The target is an LptE family protein from unclassified Flavobacteriales, possibly a single domain of it.

Target sequence: MKKFLYIPLILILSSCGFYTFSGASINADIKNIKIGYFINEAENFKANLDRDITQKLTDFIIEQTDLSVNSNNYEIEINGKIISYDISPISISSNDFANQNRLSISVNVDFKNYINEKENYNQNFTRYVDYKSDQNLEEIESELTDQILEEICVDIFNKTFVNW

Starting nanobody, numbered sequentially like the target: QVQLVETGGGLVQAGGSLRLSCAASGNFSSLYKLGWFRQAPGKQRELVAAIIGDSLKIYADSVKGRFTISRDNTKGSVYLQMNSLKPEDTAVYYCAAKEDTEDDEPKSYWGRGTQVTVSS

Folding the sequences together gives this model.
């Protein structure tokens, strides 16, 4: 008889404890971020693009915020994938028709804020650079992709933390 | 509704310091993002510093190590301590805030700005 009375009481106390912990803060405490390794899904594969954007984004966040990167305990999470890597001819002027190419990179980013779900987004980010069609892409590709990925990381950071 | 009022701007020599203050009227505890933006003539408005939630601080690369953002929940205020000022810091500085509200579209608030001028 008394054993059954204690079991229900213990359960009620446990529920109150959970409620107290979850209701303690009006302003969320965001200390940790998970940054998922970017998945390269582009048809035109380029080596190390996934590593490079993951590292650039991680470095940018560490330098600009006081967040800690933590895959096991986090309040916010970024996952991304490279969805296109494209080279297209472009026209700039009538004198230089089809004289330049555009290298374009697009990524998809899924951001989760587990403290404030209204901050969640899923968005594509696209940047490009134009180069002369007589340039050897193999010689300049690393410089062009480095520039594009840096610009994409700035756009991701601004969307995630700066756009108000 | 929340209104934001900036004070503490002015003229200062390079290497000097200023402290900007932003007083919020209304429900300060509902504000999820608090921050400072600046706009120099002919340039776009840019983030200077922000506090997101209780403790997450963000600084633009150009001001990191020189500027410090803080909040006082008792006074309903946010501050920007600006040290080692450079002529490049010359701008109108805006206080900004964003609500954490149950509404689908959380509101953002902007102050009218305060001029900071750093002479060389």
């Amino acid at each position: 008889m008394k054993k059954f009375l204690y079991i229900p009481l213990i359960l009620i106390l446990s529920s109150c404890g959970f409620y107290t912990f979850s209701g303690a803060s009006i302003n969320a405490d965001i200390k940790n971020i998970k940054i998922g390794y970017f998945i390269n899904e582009a048809e035109n594969f380029k080596a190390n693009l996934d590593r490079d954007i993951t590292q650039k984004l991680t470095d940018f966040i560490i330098e600009q915020t006081d967040l800690s990167v933590n895959s096991n305990n986090y309040e916010i999470e970024i996952n991304g994938k490279i969805i296109s890597y494209d080279i297209s001819p472009i026209s700039i002027s009538s004198n230089d028709f089809a004289n330049q190419n555009r290298l374009s990179i697009s990524v998809n980013v899924d951001f989760k804020n587990y403290i404030n779900e209204k901050e969640n987004y899923n968005q594509n980010f696209t940047r490009y650079v134009d180069y002369k069609s007589d340039q050897n892409l193999e010689e300049i590709e690393s410089e062009l992709t480095d520039q594009i990925l840096e610009e994409i990381c700035v756009d991701i950071f601004n969307k995630t933390f700066v756009n108000w | 509704q929340v209104q934001l009022v900036e004070t503490g701007g002015g003229l200062v020599q390079a290497g000097g310091s200023l402290r900007l203050s932003c007083a919020a009227s209304g429900n300060f505890s509902s504000l999820y993002k608090l921050g400072w933006f600046r706009q120099a003539p002919g340039k776009q408005r840019e983030l200077v510093a922000a506090i997101i939630g209780d403790s997450l601080k963000i600084y633009a690369d150009s001001v990191k190590g020189r500027f410090t953002i803080s909040r006082d929940n008792t006074k309903g205020s946010v501050y920007l301590q600006m040290n080692s000022l450079k002529p490049e810091d010359t701008a109108v500085y805006y206080c900004a805030a964003k609500e954490d509200t149950e509404d689908d579209e959380p509101k953002s608030y902007w102050g009218r700005g305060t001029q900071v001028t750093v002479s060389s």

All structures and binding changes here are computed, not measured, with each outcome reflecting how a predictive model rates that variant's interface.

## Candidate 1

Q: What happens when the binder's CDR2 loop takes L56F and I58V together?

A: The candidate scores far below the starting design. Originally, L56 rests against target I30, L67 and F161, and I58 against target T65, F157 and F161. With the mutations, no reliable pose emerges. This largely hydrophobic patch may be sensitive to side-chain size, but the pair cannot show which change is responsible.

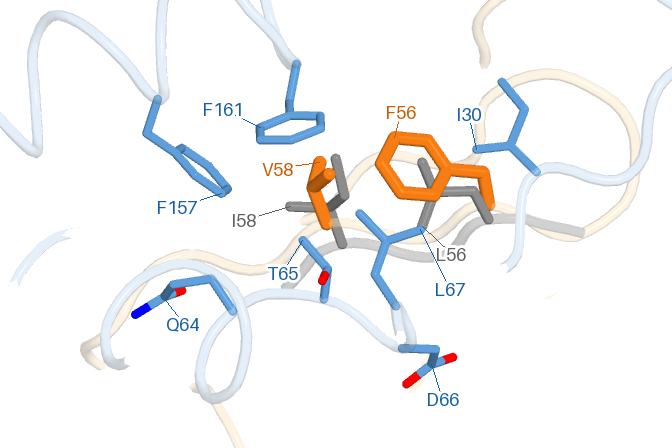
L56F and I58V near target I30, T65, L67, F157 and F161, with old side chains in gray, new ones in orange and target residues in blue. Only one of the repeated predictions is pictured each time, with dashes for its possible hydrogen bonds; the text counts only contacts that most of the models share.

## Candidate 2

Q: How does I58F fare alone?

A: Its predicted effect is strongly negative, so the starting design stays. The model can no longer place the binder with confidence. A rigid aromatic ring is probably too bulky for the space that isoleucine fills between target T65, F157 and F161.

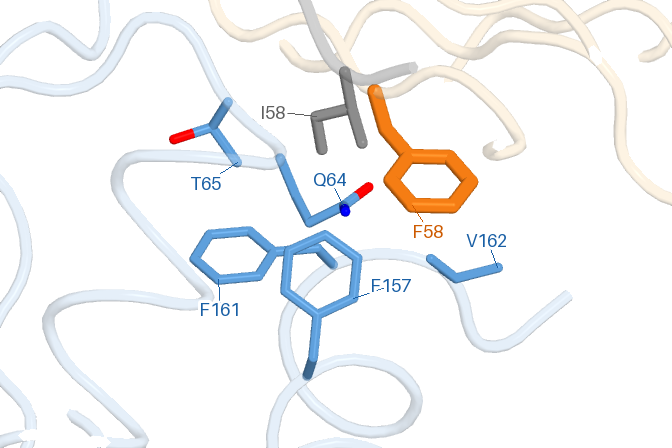
I58F beside target T65, F157 and F161.

## Candidate 3

Q: And I58V alone?

A: It ranks better and becomes the best design so far. Valine keeps the packing on target T65, F157 and F161, so the contacts do not explain the gain, though a smaller branched side chain may fit more comfortably. The result also points to L56F as the likely problem in candidate 1.

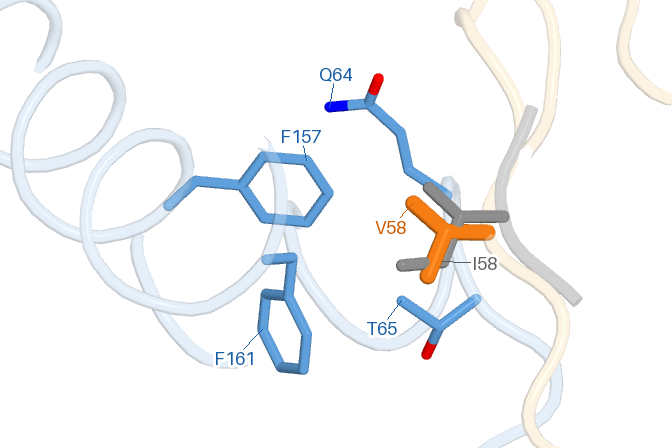
I58V beside target T65, F157 and F161.

## Candidate 4

Q: What does G35W, in CDR1, do to the design carrying V58?

A: The binder is predicted to bind more weakly, and the mutation is dropped. Glycine only grazes target W164, whereas tryptophan lies against V162 and W164 and hydrogen-bonds to the V162 backbone. Binder W110 also reaches W164, but binder K33 and A50 lose it, and binder D61 loses its backbone hydrogen bond to target Q64. The large ring seems to add contacts by displacing others.

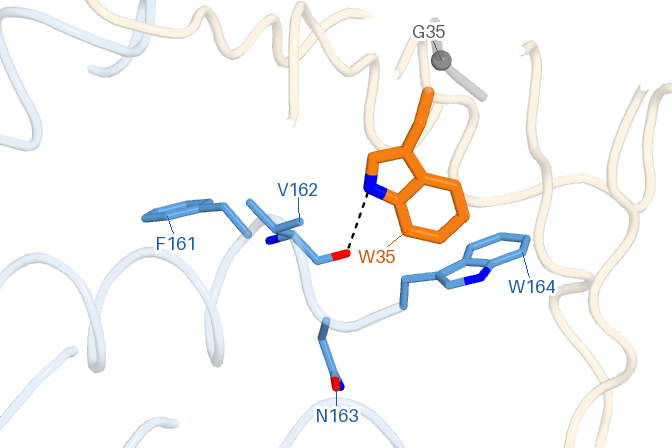
G35W beside target V162 and W164.

## Candidate 5

Q: What comes of combining D54E in CDR2 with T101S and S108T in CDR3?

A: The predicted effect is positive, and all three mutations carry forward. Binder D54 sits near target D29, another negative charge, while the longer E54 lies against target N27. Before and after, binder position 101 only brushes target K118, and position 108 only brushes W164. Eased repulsion could contribute, but no mutation is tested separately.

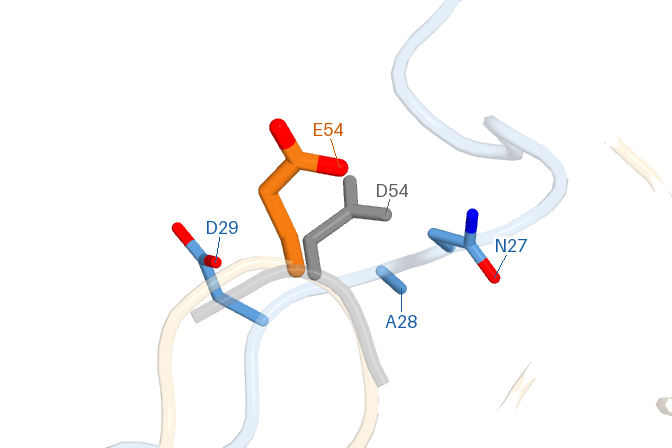
D54E near target N27, A28 and D29.

## Candidate 6

Q: How does the binder respond to Y32L, K33I and L34F in CDR1?

A: It ranks far worse than the best design so far, which stands. Y32 had hydrogen-bonded to target N113 and packed against N116 and E119. K33 had formed a salt bridge with target E119 and leaned on W164, which L34 hardly reaches. The variant has no dependable pose, plausibly because hydrophobic replacements cannot serve those polar partners, although F34 could also disturb the fold.

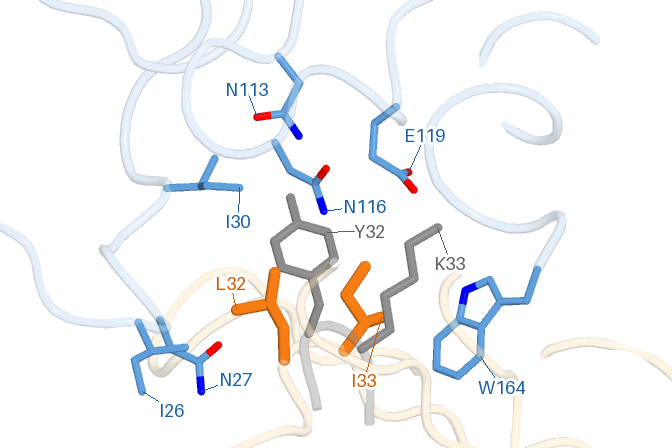
Y32L and K33I, laid onto the earlier design's pose, near target N113, N116, E119 and W164.

## Candidate 7

Q: What is the effect of S29L in CDR1 with K98F in CDR3?

A: The pair scores above the best design so far, and both mutations are kept. Serine skims target I26, while leucine packs against it, a natural hydrophobic match. F98 takes over from lysine against target W164, where an aromatic ring is a reasonable partner.

Nearby, binder L31 gains a backbone-to-backbone hydrogen bond with target I26, and binder Y32 adds contacts with target A24 and A28. Binder I52 loses its packing on target F161, and binder S55 its hydrogen bond to target D29. A closer fit between CDR1 and the target's I26 loop may outweigh these losses, though neither mutation can claim sole credit.

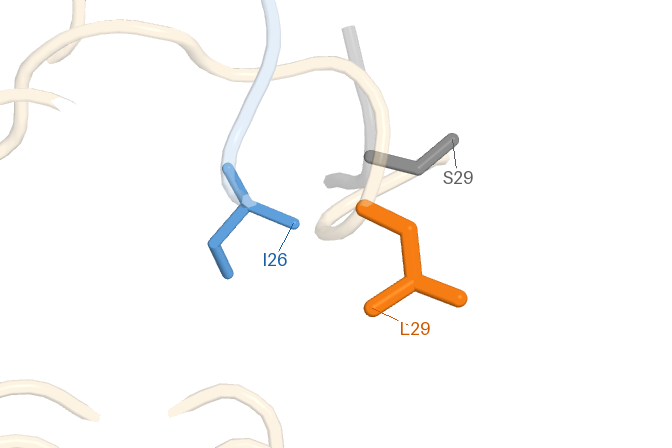
S29L beside target I26.

## Candidate 8

Q: Where do L29K and Y32N, both in CDR1, leave the design?

A: They leave it ranking worse and are discarded. Unlike leucine, K29 makes only glancing contact with target I26. Y32 had spanned target A24, S25, A28, I30, N116 and E119, with hydrogen bonds to N113 and E119, but N32 merely brushes I26. Binder F28, L31 and E54 lose their hold on I26 too, suggesting that the whole patch loosens.

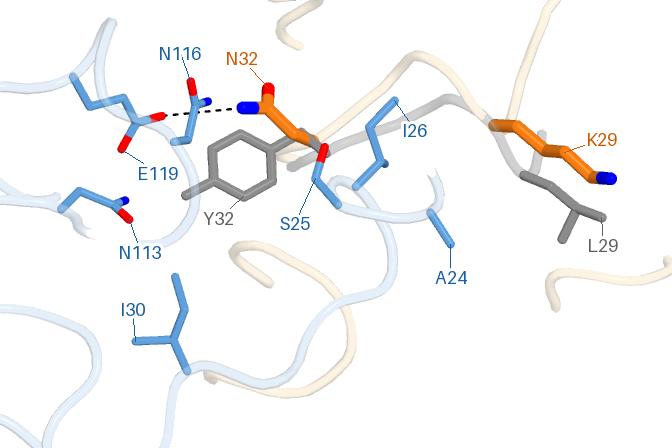
Y32N and L29K near target A24, I26, N113 and E119.

## Candidate 9

Q: What about Y32L and L34V in CDR1, together with F98Y in CDR3?

A: Predicted binding is much weaker, and none is kept. L32 retains only the packing on target E119 and has no side-chain group for hydrogen bonding. V34 remains marginal to target W164, and Y98 packs on it as phenylalanine does. Binder F28, L29 and L31 lose their contacts with target I26. Position 32 shows the clearest local damage, but the others may contribute.

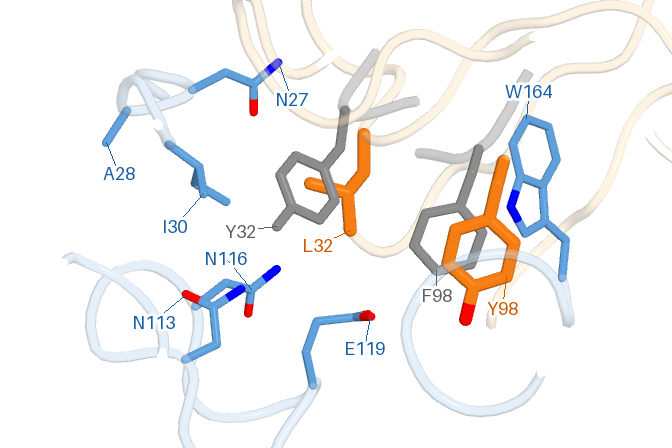
Y32L and F98Y near target N113, E119 and W164.

## Candidate 10

Q: How do I52F and L56I play out in CDR2?

A: The candidate scores far below the best design so far and is set aside. Beforehand, I52 lightly touches target I30 and F161, and L56 nestles against target I30 and L67. Afterwards, the pose is too uncertain to read. Added bulk at 52 or altered branching at 56 could spoil the fit, even though both residues stay hydrophobic.

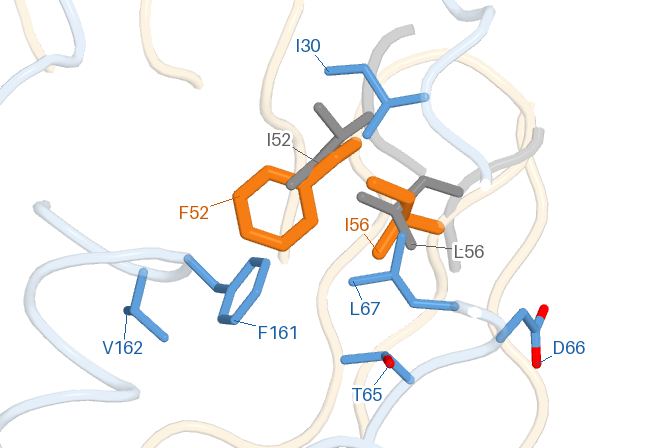
L56I and I52F near target I30, L67 and F161.

## Candidate 11

Q: What follows from the CDR2 mutations E54R and V58M?

A: The predicted effect is negative, so E54 and V58 stay. In the best design so far, E54 lies near the like-charged target D29, so candidate 5 has not removed that repulsion for good. Arginine keeps the backbone hydrogen bonds to target I26 and A28 and forms a salt bridge with D29, but approaches the positive target K31.

M58 holds target T65 and F161 but loses F157. Binder Y32 also loses its hydrogen bond to target E119, and binder K57 one to target D66. Either the new repulsion or methionine's fit could offset the salt bridge.

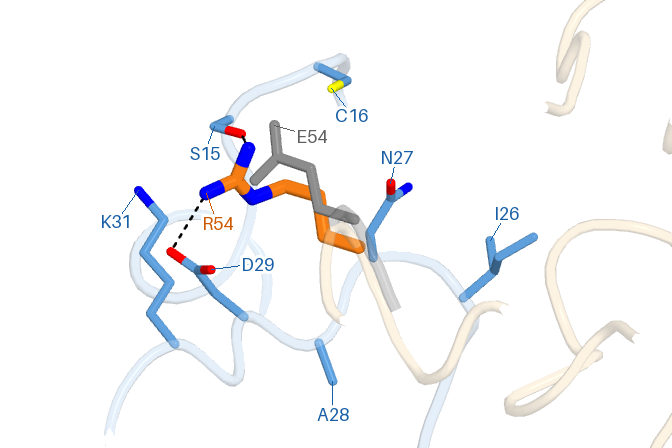
E54R near target N27, D29 and K31.

## Candidate 12

Q: What does D103N do in CDR3?

A: The candidate ranks about level with the best design so far, and D103 is retained. Neither residue makes a lasting contact with the target in these designs, so removing the charge probably has little to act on.

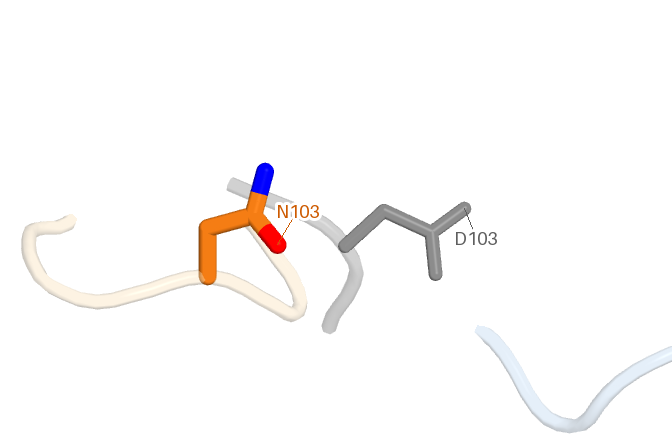
D103N, with the old binder laid onto the new pose and no target residue close enough to draw.

## Candidate 13

Q: How does CDR1 take F28Y, Y32F and L34I?

A: The combination ranks far worse and is not adopted. F28 had packed on target I26, whereas Y28 finds no stable partner. F32 still meets target I30, N116 and E119, but loses A24, S25 and A28, along with the hydrogen bonds to N113 and E119. I34 stays at the fringe of target W164. Adding a hydroxyl at a hydrophobic contact and removing one at a polar contact may both be costly.

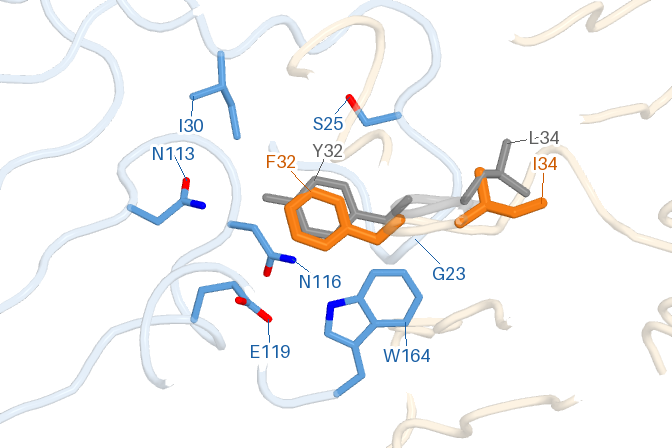
Y32F and L34I near target N113, N116, E119 and W164.

## Candidate 14

Q: What does Y32N do by itself?

A: It is predicted to bind more weakly, so tyrosine remains. Asparagine gives up the broad packing and the hydrogen bonds to target N113 and E119, only grazing S25 and N27. Binder F28, L29 and L31 lose their contacts with target I26. This isolated change suggests that Y32 helps seat the surrounding loop, a job for which a small polar side chain is not enough.

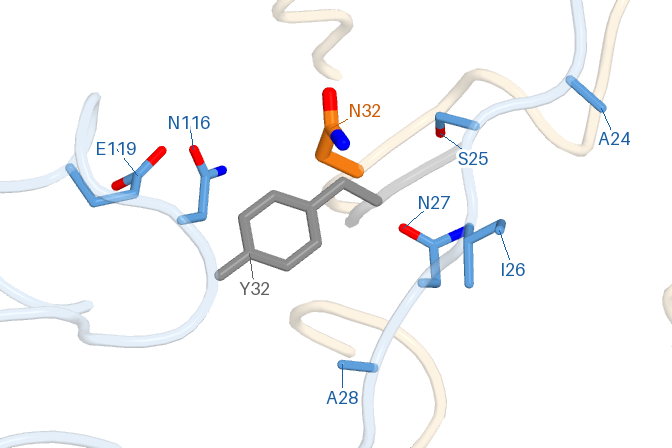
Y32N near target S25, N27, N116 and E119.

## Candidate 15

Q: What results from A50I in CDR2 and D100H in CDR3?

A: The pair scores below the best design so far and is left behind. I50 adds target V162 to alanine's contact with W164. D100 had made a salt bridge with target K118, a hydrogen bond to N116 and a backbone hydrogen bond with G23. Histidine trades these for packing on K118 and E119 and a hydrogen bond to E119. CDR1 again loses contacts with target I26. The lost charge pairing or the bulk at 50 could be responsible.

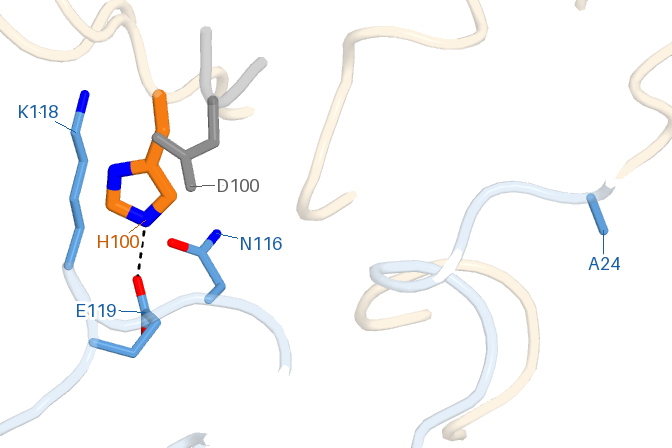
D100H near target N116, K118 and E119.

## Candidate 16

Q: What is the effect of K57T in CDR2 with S101T in CDR3?

A: The predicted effect is essentially neutral, so K57 and S101 remain. T57 preserves the backbone hydrogen bonds with target D66 and adds one through its side chain. T101, like serine, bonds to target K118 through its backbone. Reliance on the main chain may explain why these swaps matter so little.

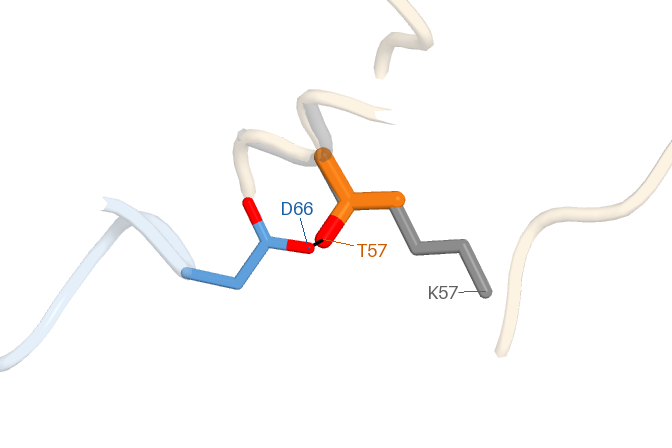
K57T beside target D66.

## The best design overall

Candidate 7 is the best design, carrying S29L, D54E, I58V, K98F, T101S and S108T. It ranks far better than the start and has a confidently predicted interface.

Final sequence: QVQLVETGGGLVQAGGSLRLSCAASGNFLSLYKLGWFRQAPGKQRELVAAIIGESLKVYADSVKGRFTISRDNTKGSVYLQMNSLKPEDTAVYYCAAFEDSEDDEPKTYWGRGTQVTVSS

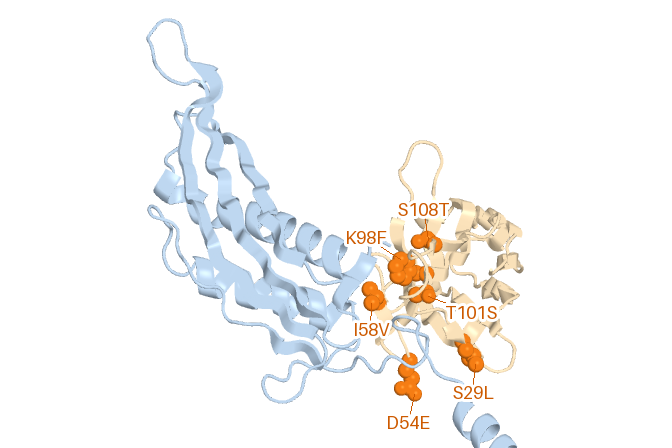
The whole final complex, with the target in pale blue, the binder in pale orange and side chains that differ from the start as orange spheres.

## What this target wants

The predictions favor compact aliphatic residues in CDR2: valine at binder position 58 against target T65, F157 and F161, and leucine at 56 against target I30 and L67. In CDR1, they favor tyrosine at 32, whose ring packs broadly while its hydroxyl can reach polar partners around target N113 and E119. Hydrophobic binder F28 and L29 cover target I26, supported by backbone hydrogen bonds from binder L31 and E54.

Target W164 is surrounded by binder K33, F37, A50, A96 and F98. The favored design also pairs binder K33 with target E119 and binder D100 with target K118, while binder positions 57, 101 and 103 tolerate the swaps tried.

The clearest things to avoid are phenylalanine at 58, tryptophan at 35 and asparagine at 32. Other replacements at 32, changes at 56 and added bulk at 50 or 52 are suspect too, though tested only in combinations. A new contact or salt bridge offers no predicted gain in these candidates when it comes at the expense of that established fit.